The target is a DUF2249 domain-containing protein from Dokdonella sp.

Target sequence: MIAVVMRDPAHAVSTPCEADEIDLRNLLAPEPLMRTLGLARQLPQGGGFTVLTPRWPHPLLAALTELGLRHHGQLLADGSARIRIERPLATFLPG

Starting nanobody, numbered sequentially along the chain: EVQLVESGGGLVQAGGSLRLSCVASGIISELDFAAWYRQPPGNERDWVATIFGSFKFYADSVKGRFTVSRDNAKNTLYLQMNSLEPEDTATYYCWDDDNKIWGQGTLVTVSS

The two are predicted to dock like this:
């Protein structure tokens, strides 16, 4: 649901969550695709971000899966999508 | 110094075909995340196609007619353009997302 959790201003200033929420809904193709792929490809292990895209991005999600990225999407009421994208922590070498 | 060089542009009649090439000059690049854009005369630059690893993405206006591909041994990105229409007239640019550089462009003119 759209209940907004207001972030503590001091916490919001000190956290990278602002960088994790990237609104691409006002951009024309290919910008949502190109920007998301660029960020996703360089995502460090354990890192993540959230994008909002103009619509459900079927081809993008296939590419994210091939990159080994975890993704979780929500279809929004206006047909746009909110996609959380994360690079899992690497499996540690046994030993 | 470091740049992308497009070639293969020219004058062609509607219904014809052209193959554009983009060679990375003076850099080491696999062109693994790269794209073609075009700028029609007097208009804004439009996206044409993107290659990302094994994935290829196309603008609706060219889907089915254009094919993007890559030859890693030659460090070259290609755009095969078939069934050309006058609306495809534009300067075509290569973009390398890994290095954040544009090519200089190659002009394609499609006559009716």
């Amino acid at each position: 649901m759209i209940a907004v959790v207001m972030r503590d201003p001091a916490h919001a200033v000190s956290t990278p969550c602002e960088a994790d929420e990237i609104d691409l809904r006002n951009l024309l193709a290919p910008e949502p695709l190109m920007r998301t792929l660029g960020l996703a490809r360089q995502l460090p292990q354990g890192g993540g971000f959230t994008v909002l895209t103009p619509r459900w991005p079927h081809p993008l999600l296939a590419a994210l899966t091939e990159l080994g990225l975890r993704h979780h999407g929500q279809l929004l009421a206006d047909g746009s999508a909110r996609i959380r994208i994360e690079r899992p922590l690497a499996t540690f070498l046994p030993g | 110094e470091v740049q992308l060089v497009e070639s293969g542009g020219g004058l062609v009649q509607a219904g014809g075909s052209l193959r554009l090439s983009c060679v990375a000059s003076g850099i080491i690049s696999e062109l693994d995340f790269a794209a073609w854009y075009r700028q029609p005369p007097g208009n804004e630059r439009d996206w044409v196609a993107t290659i990302f690893g094994s994935f290829k993405f196309y603008a609706d206006s060219v889907k089915g007619r254009f094919t993007v591909s890559r030859d890693n041994a030659k460090n070259t990105l290609y755009l095969q353009m078939n069934s050309l229409e006058p609306e495809d007239t534009a300067t075509y640019y290569c973009w390398d997302d890994d290095n954040k550089i544009w090519g200089q462009g190659t002009l394609v003119t499609v006559s009716s």

All structures and outcomes here come from computational prediction, and none has been tested experimentally.

## Variant 1: F33Y/D98E

The binder's F33, in CDR1, lies against the target's M34, L37 and R41, while D98 in CDR3 forms a salt bridge with R41. Against the target, F33Y/D98E makes for a worse predicted binder. Y33 hydrogen-bonds to R41 but leaves M34 and L37, E98 finds no lasting partner, and the binder's D32 loses its own salt bridge to R41. One hydrogen bond seems poor compensation, though either mutation could be responsible.

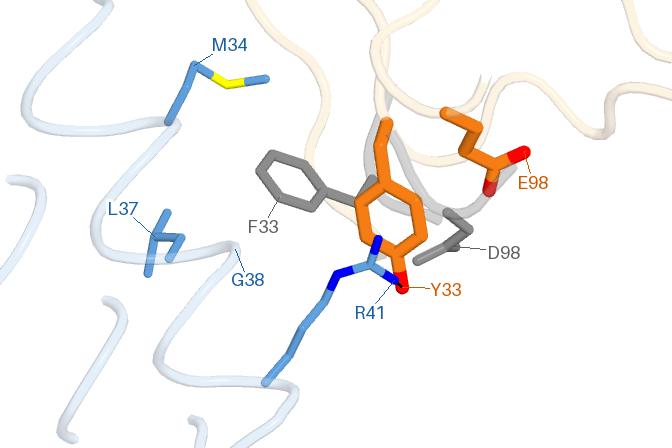
F33Y/D98E near the target's M34, L37 and R41, with old side chains in gray, new ones in orange and target residues in blue. Each close-up shows one of several predicted models, with close polar atoms joined by dashes; the text counts only contacts that most of the models share.

## Variant 2: T50P/F55Y

In CDR2, T50 touches the target's M34, and F55 rests on its helical residues A62, A63 and E66. T50P/F55Y appears to impair binding in the prediction. The binder shifts, with P50 meeting L33 and Y55 meeting L67. Its F33 comes away from M34 and L37, and its D97 ends up near the target's like-charged E31. Proline may strain the backbone, but its effect cannot be separated from the tyrosine's.

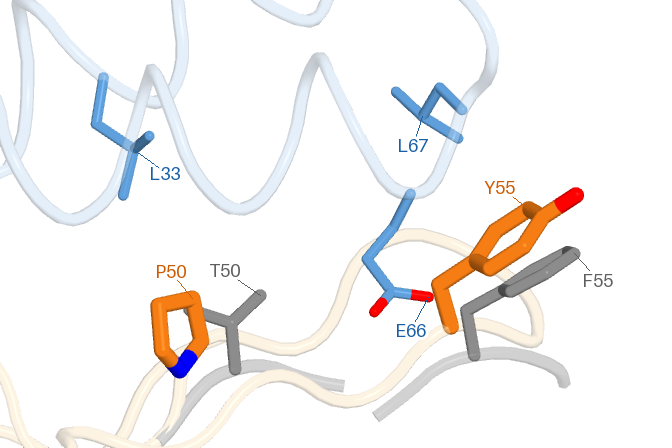
T50P/F55Y with the target's L33, E66 and L67, the old binder superimposed on the new pose.

## Variant 3: D32N/F33T

This variant changes two CDR1 neighbors: D32, which pairs with the target's R41, and F33, which covers M34, L37 and R41. Swap in D32N/F33T and the binder is predicted to bind much like the best design so far, still the starting sequence. Both new side chains only graze the target, but the pose moves and the binder's F52 picks up M34. That rearrangement may offset the losses.

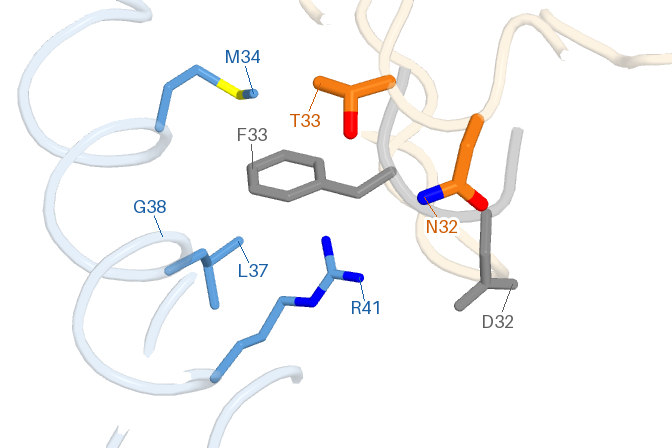
D32N/F33T beside the target's M34, L37 and R41.

## Variant 4: S54A

S54 sits in CDR2 and has no consistent contact with the target. S54A makes for an essentially unchanged binder in the model. Alanine makes no lasting contact either, presumably because both side chains are too short to reach.

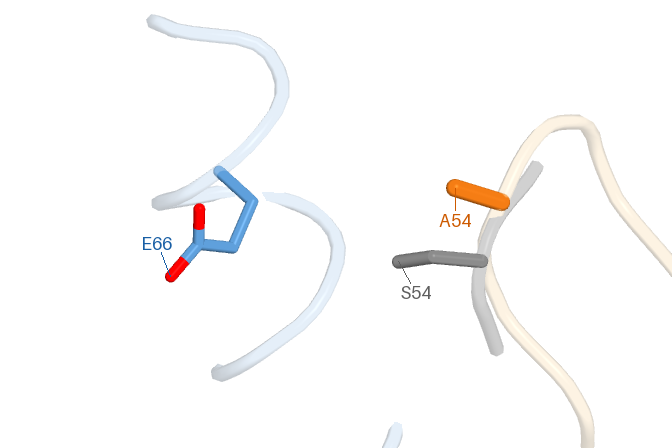
S54A with the target's E66.

## Variant 5: F33N/F55M

Two binder rings are replaced at once, F33 over the target's M34, L37 and R41, and F55 over A62, A63 and E66. F33N/F55M is predicted to impair binding severely. No reliable bound arrangement emerges, so there are no new contacts to interpret. Losing aromatic surface in two places may be more than the interface can absorb.

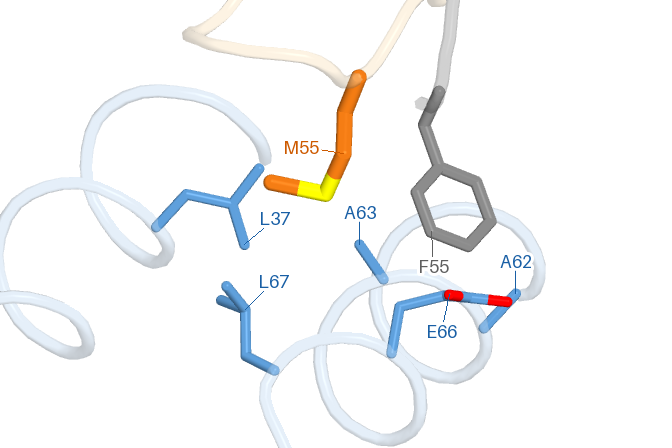
The F55M site with the target's A62, A63, E66 and L67.

## Variant 6: F52P/F55M

F52, in CDR2, spans the target's L37, R41, A63 and L67, next to where F55 meets A62, A63 and E66. Swap in F52P/F55M and predicted binding weakens. P52 retains only L37, M55 lets go of A63, and the binder's D32 loses its salt bridge. The likely cost is thinner coverage of the hydrophobic surface between the target's helices.

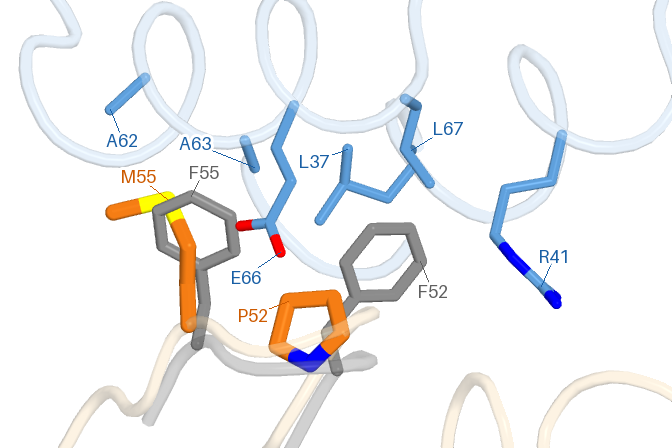
F52P/F55M among the target's L37, R41, A63, E66 and L67.

## Variant 7: F55H/F57W

F55 contacts the target's A62, A63 and E66, and F57, also in CDR2, covers L33, L37 and P59. F55H/F57W leaves a binder of about the same predicted strength. H55 stays on both alanines and hydrogen-bonds to E66, while W57 keeps the old contacts and adds A63. However, the framework residues Y37 and W47 lose the target's P30 and L33, respectively, so gains and losses may cancel.

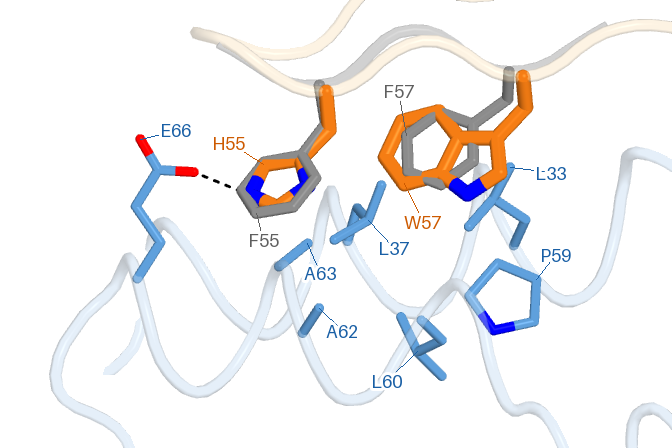
F55H/F57W against the target's L33, L37, P59, A63 and E66.

## Variant 8: F52T/F55G

Together, the binder's F52 and F55 cover the target's L37, R41 and the helical face from A62 to L67. F52T/F55G appears to impair modelled binding badly. The binder no longer settles convincingly on the target. Threonine is small and glycine has no side chain, so much of CDR2's hydrophobic surface is gone, which probably explains the result.

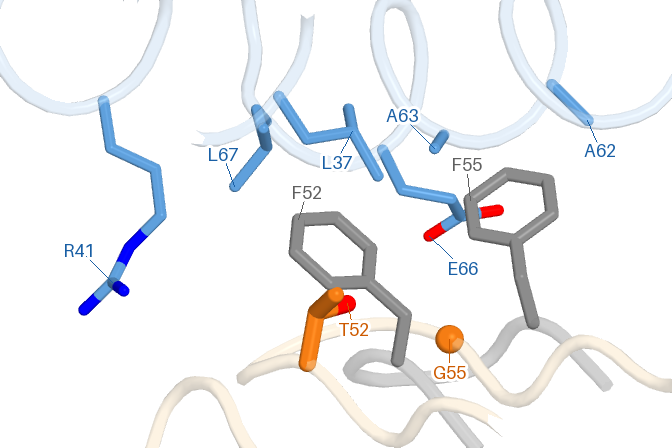
F52T/F55G with the target's L37, R41, A63, E66 and L67.

## Variant 9: F33N/F52Y

The binder's F33 and F52 share the target's L37 and R41, with F33 also reaching M34 and F52 reaching A63 and L67. With F33N/F52Y swapped in, predicted binding is about level with the best design so far. N33 disengages, but the pose shifts and Y52 lies on M34, L37 and R41, the very patch F33 occupied. As in variant 3, a ring at 52 seems able to cover for a small residue at 33.

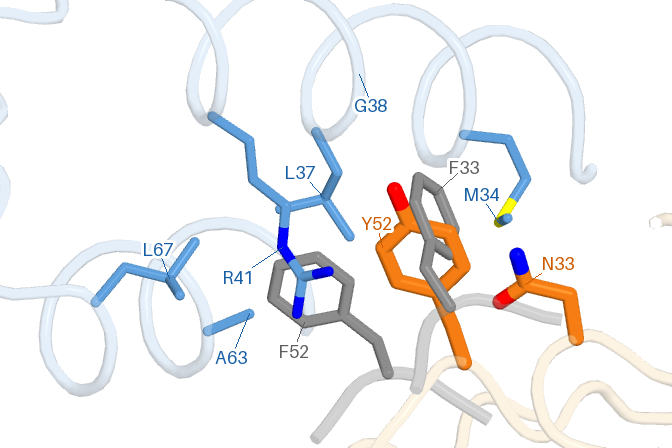
F33N/F52Y around the target's M34, L37 and R41.

## Variant 10: F57R

The binder's F57 sits on a nonpolar patch formed by the target's L33, L37 and P59. F57R makes for a worse binder in the prediction. Arginine still reaches L33 and P59 but misses L37, and the framework's Y37 and W47 again lose P30 and L33. A flexible, charged chain probably fills this patch less well than a ring, and it gains no salt bridge.

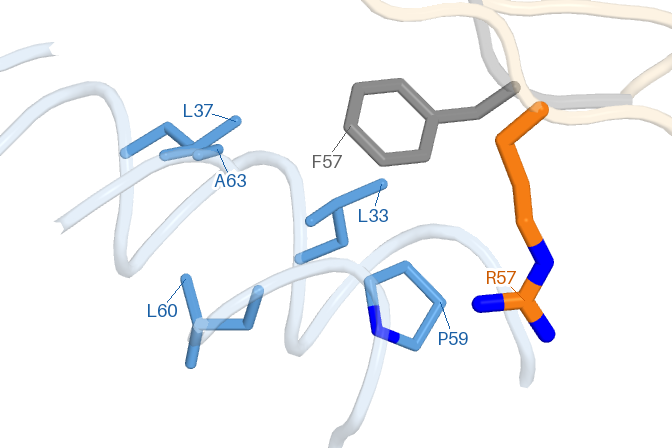
F57R over the target's L33, L37 and P59.

## Variant 11: F33L/D97T

F33 lies on the target's M34, L37 and R41, whereas D97 in CDR3 only brushes M34 and G38. F33L/D97T is predicted to impair binding. L33 in the binder keeps the ring's partners, and T97 remains peripheral. The framework contacts with the target's P30 and L33 lapse, but that also happens without penalty in variant 7, so the contacts give no clear explanation.

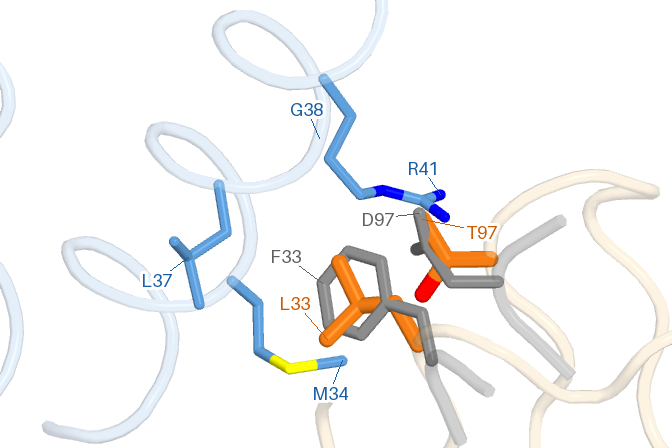
F33L/D97T near the target's M34, L37, G38 and R41.

## Variant 12: S54R/D97R

Neither binder residue does much here: S54 is out of contact, and D97 skims the target's M34 and G38. Swap in S54R/D97R and the binder ends up with stronger predicted binding. R54 hydrogen-bonds to the backbone of E66, and R97 lies along M34 and forms a salt bridge with E31, despite nearby R35. The binder's D32 loses its salt bridge and F33 loses L37. Longer side chains at underused positions seem to outweigh this, though neither arginine can be credited alone. Both are carried forward into the new best design so far.

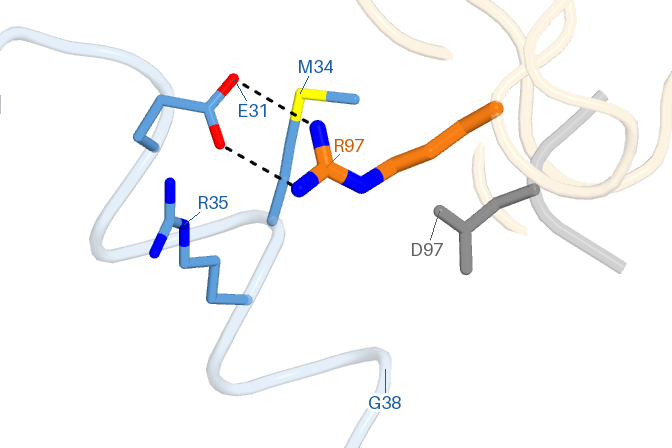
D97R with the target's E31, M34, R35 and G38.

## Variant 13: F33L/F55I

In this new background, F33 touches the target's M34, and F55 lies on A63, E66 and L67. F33L/F55I makes for a far worse predicted binder. I55 loses L67, although the leucine at 33 reaches M34, L37 and R41, and the binder's D32 regains its salt bridge. Isoleucine's branching near the backbone may fit poorly, but the contacts hardly account for so large a drop.

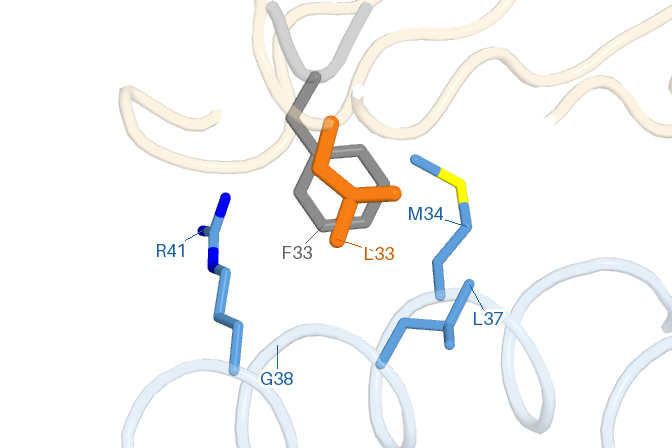
F33L beside the target's M34, L37 and R41.

## Variant 14: F52D

The binder's F52 now rests against the target's L37 and R41. F52D appears to weaken binding in the model. Aspartate forms a salt bridge with R41 and touches M34, but gives up L37. Meanwhile, the binder's F33 and R97 both leave M34, and R97 loses E31. This site seems to value a ring's hydrophobic bulk above an extra ion pair.

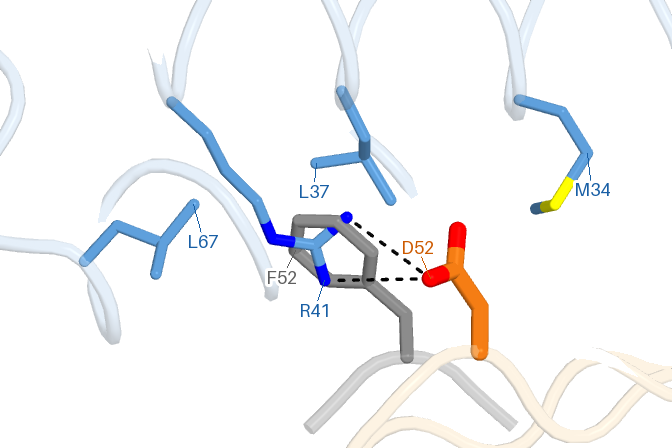
F52D with the target's M34, L37, R41 and L67.

## Variant 15: F33G/R97I

The binder's F33 and R97 both touch the target's M34, and R97 also pairs with E31 while sitting close to R35. Put in F33G/R97I and predicted binding ends up far weaker. I97 holds M34 but cannot form the salt bridge, G33 only just reaches R41, and the framework's W47 loses A29. Shrinking both side chains probably leaves this helix poorly covered, even though the binder's D32 recovers R41.

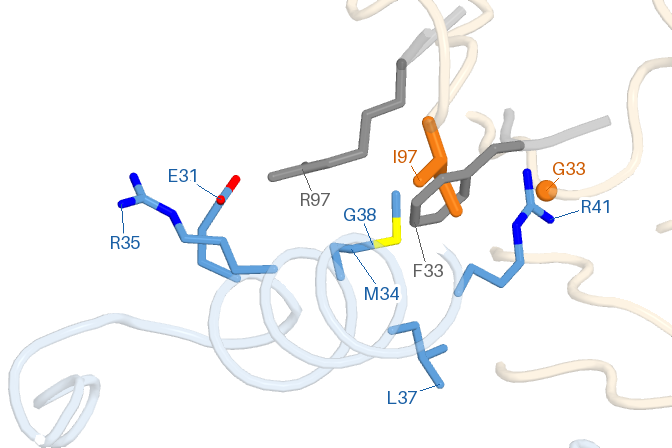
F33G/R97I along the target's E31, M34, R35 and R41.

## Variant 16: T50V

T50 in CDR2 contacts the target's M34. Against the target, T50V makes for a better predicted binder. Valine keeps M34 and adds P30, and the binder's F33 returns to L37. Exchanging a hydroxyl for a methyl preserves the shape and probably suits these nonpolar neighbors better. The gain comes even though R97 loses its salt bridge with E31 and now sits near the target's R41 instead of R35. V50 joins both arginines in the best design so far.

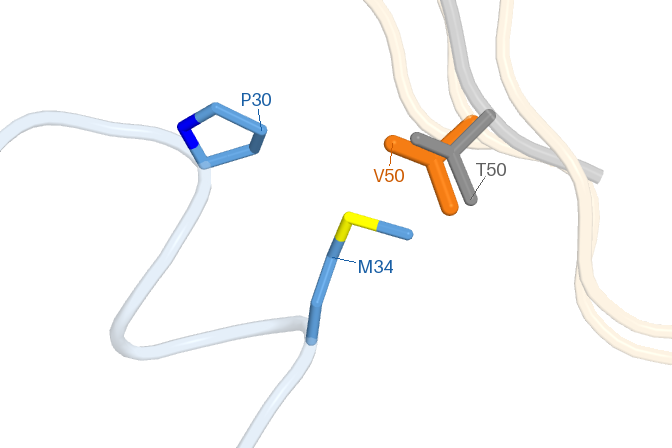
T50V against the target's P30 and M34.

## Variant 17: F57K

The binder's F57 now covers the target's L33, L37, P59 and A63. F57K is predicted to impair binding sharply. Lysine keeps only L33 and P59, the binder's Y37 and V50 lose P30, and R54 loses its hydrogen bond to E66. Contacts regained with R41 and L67 do not make up for it. As with arginine, a slender, charged side chain seems ill suited to this hydrophobic patch.

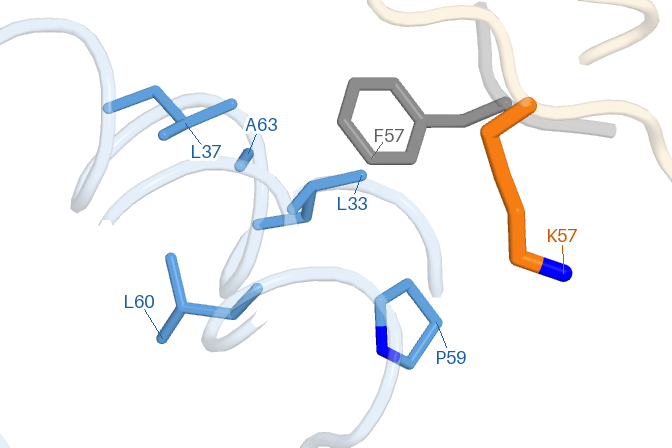
F57K with the target's L33, L37, P59 and A63.

## Variant 18: F55R/F57Y

F55 lies on the target's A63, E66 and L67, and F57 on L33, L37, P59 and A63. With F55R/F57Y swapped in, the binder is expected to be much weaker. R55 forms a salt bridge with E66 but leaves L67, Y57 loses L37 and A63, and R54's hydrogen bond disappears. Either mutation may be at fault, but added polarity seems to cost more in packing than the ion pair returns.

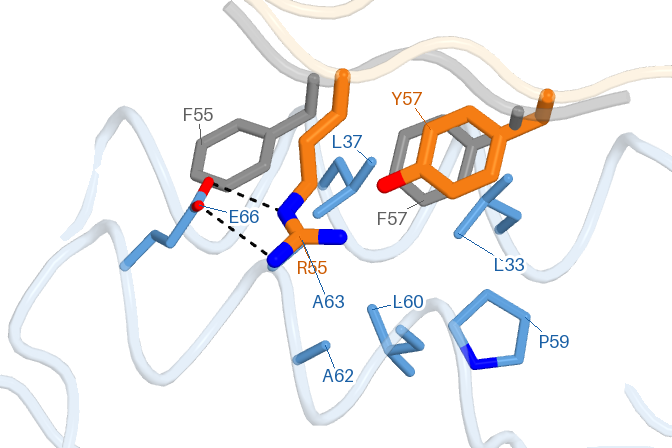
F55R/F57Y over the target's L33, L37, P59, A63 and E66.

## Variant 19: F55L/R97W

F55 touches the target's A63, E66 and L67, while R97 lies on M34, close to the like-charged R41. F55L/R97W makes for a better binder in the prediction. L55 keeps the ring's partners, W97 lies against M34 and R35, and the binder's F52 regains L67. R54 loses its backbone hydrogen bond but has a salt bridge with E66. Tryptophan plausibly adds buried surface and relieves charge repulsion while leucine preserves the fit, though their contributions cannot be separated. Both mutations are kept.

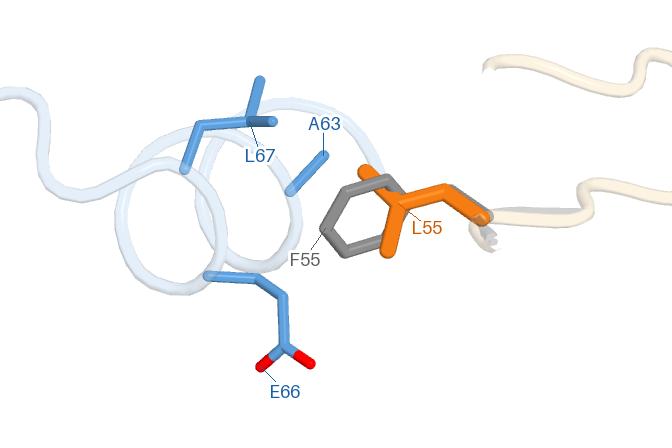
F55L against the target's A63, E66 and L67.

## What this target wants from a binder

The best design overall is variant 19, which differs from the start by T50V/S54R/F55L/D97W. It is predicted to bind far better than the starting nanobody, with a confidently modelled interface.

Final sequence: EVQLVESGGGLVQAGGSLRLSCVASGIISELDFAAWYRQPPGNERDWVAVIFGRLKFYADSVKGRFTVSRDNAKNTLYLQMNSLEPEDTATYYCWDWDNKIWGQGTLVTVSS

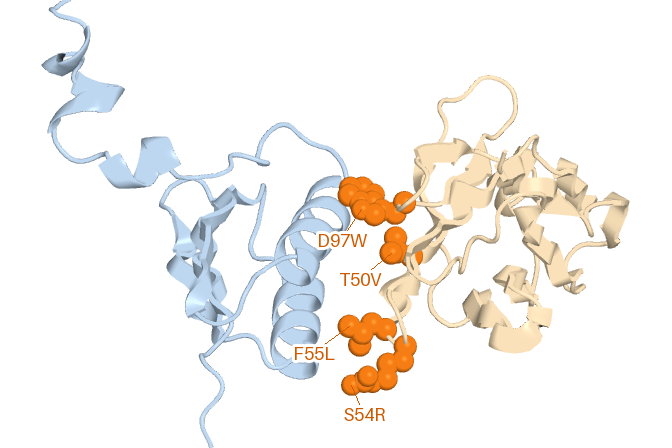
The final complex, with the target in pale blue, the binder in pale orange and side chains that differ from the start as orange spheres.

The predictions favor broad hydrophobic coverage of the target's helices, mostly from CDR2. The binder's F52 covers L37, R41 and L67, and F57 covers L33, L37, P59 and A63. Both positions prefer rings, with tyrosine at 52 and tryptophan at 57 tolerated in particular pairings. Position 55 does well with phenylalanine or, alongside W97, leucine, each reaching A63, E66 and L67. Histidine is tolerated there alongside W57.

Around the target's M34, the predictions favor valine at binder position 50, the only gain traced to a single mutation, and a large side chain such as tryptophan at 97. F33 is worth keeping, since smaller residues break even only when the pose shifts and the ring at 52 reaches M34. The framework's Y37 and W47 complete the surface at the target's A29 and P30.

Charge seems most useful at the margins, where the binder's R54 pairs with E66 and D98 with R41, while the salt bridge from D32 appears dispensable. The predictions argue against charged residues at 52 or 57, against stripping bulk from two aromatic positions at once, and against trading hydrophobic contact for a new salt bridge.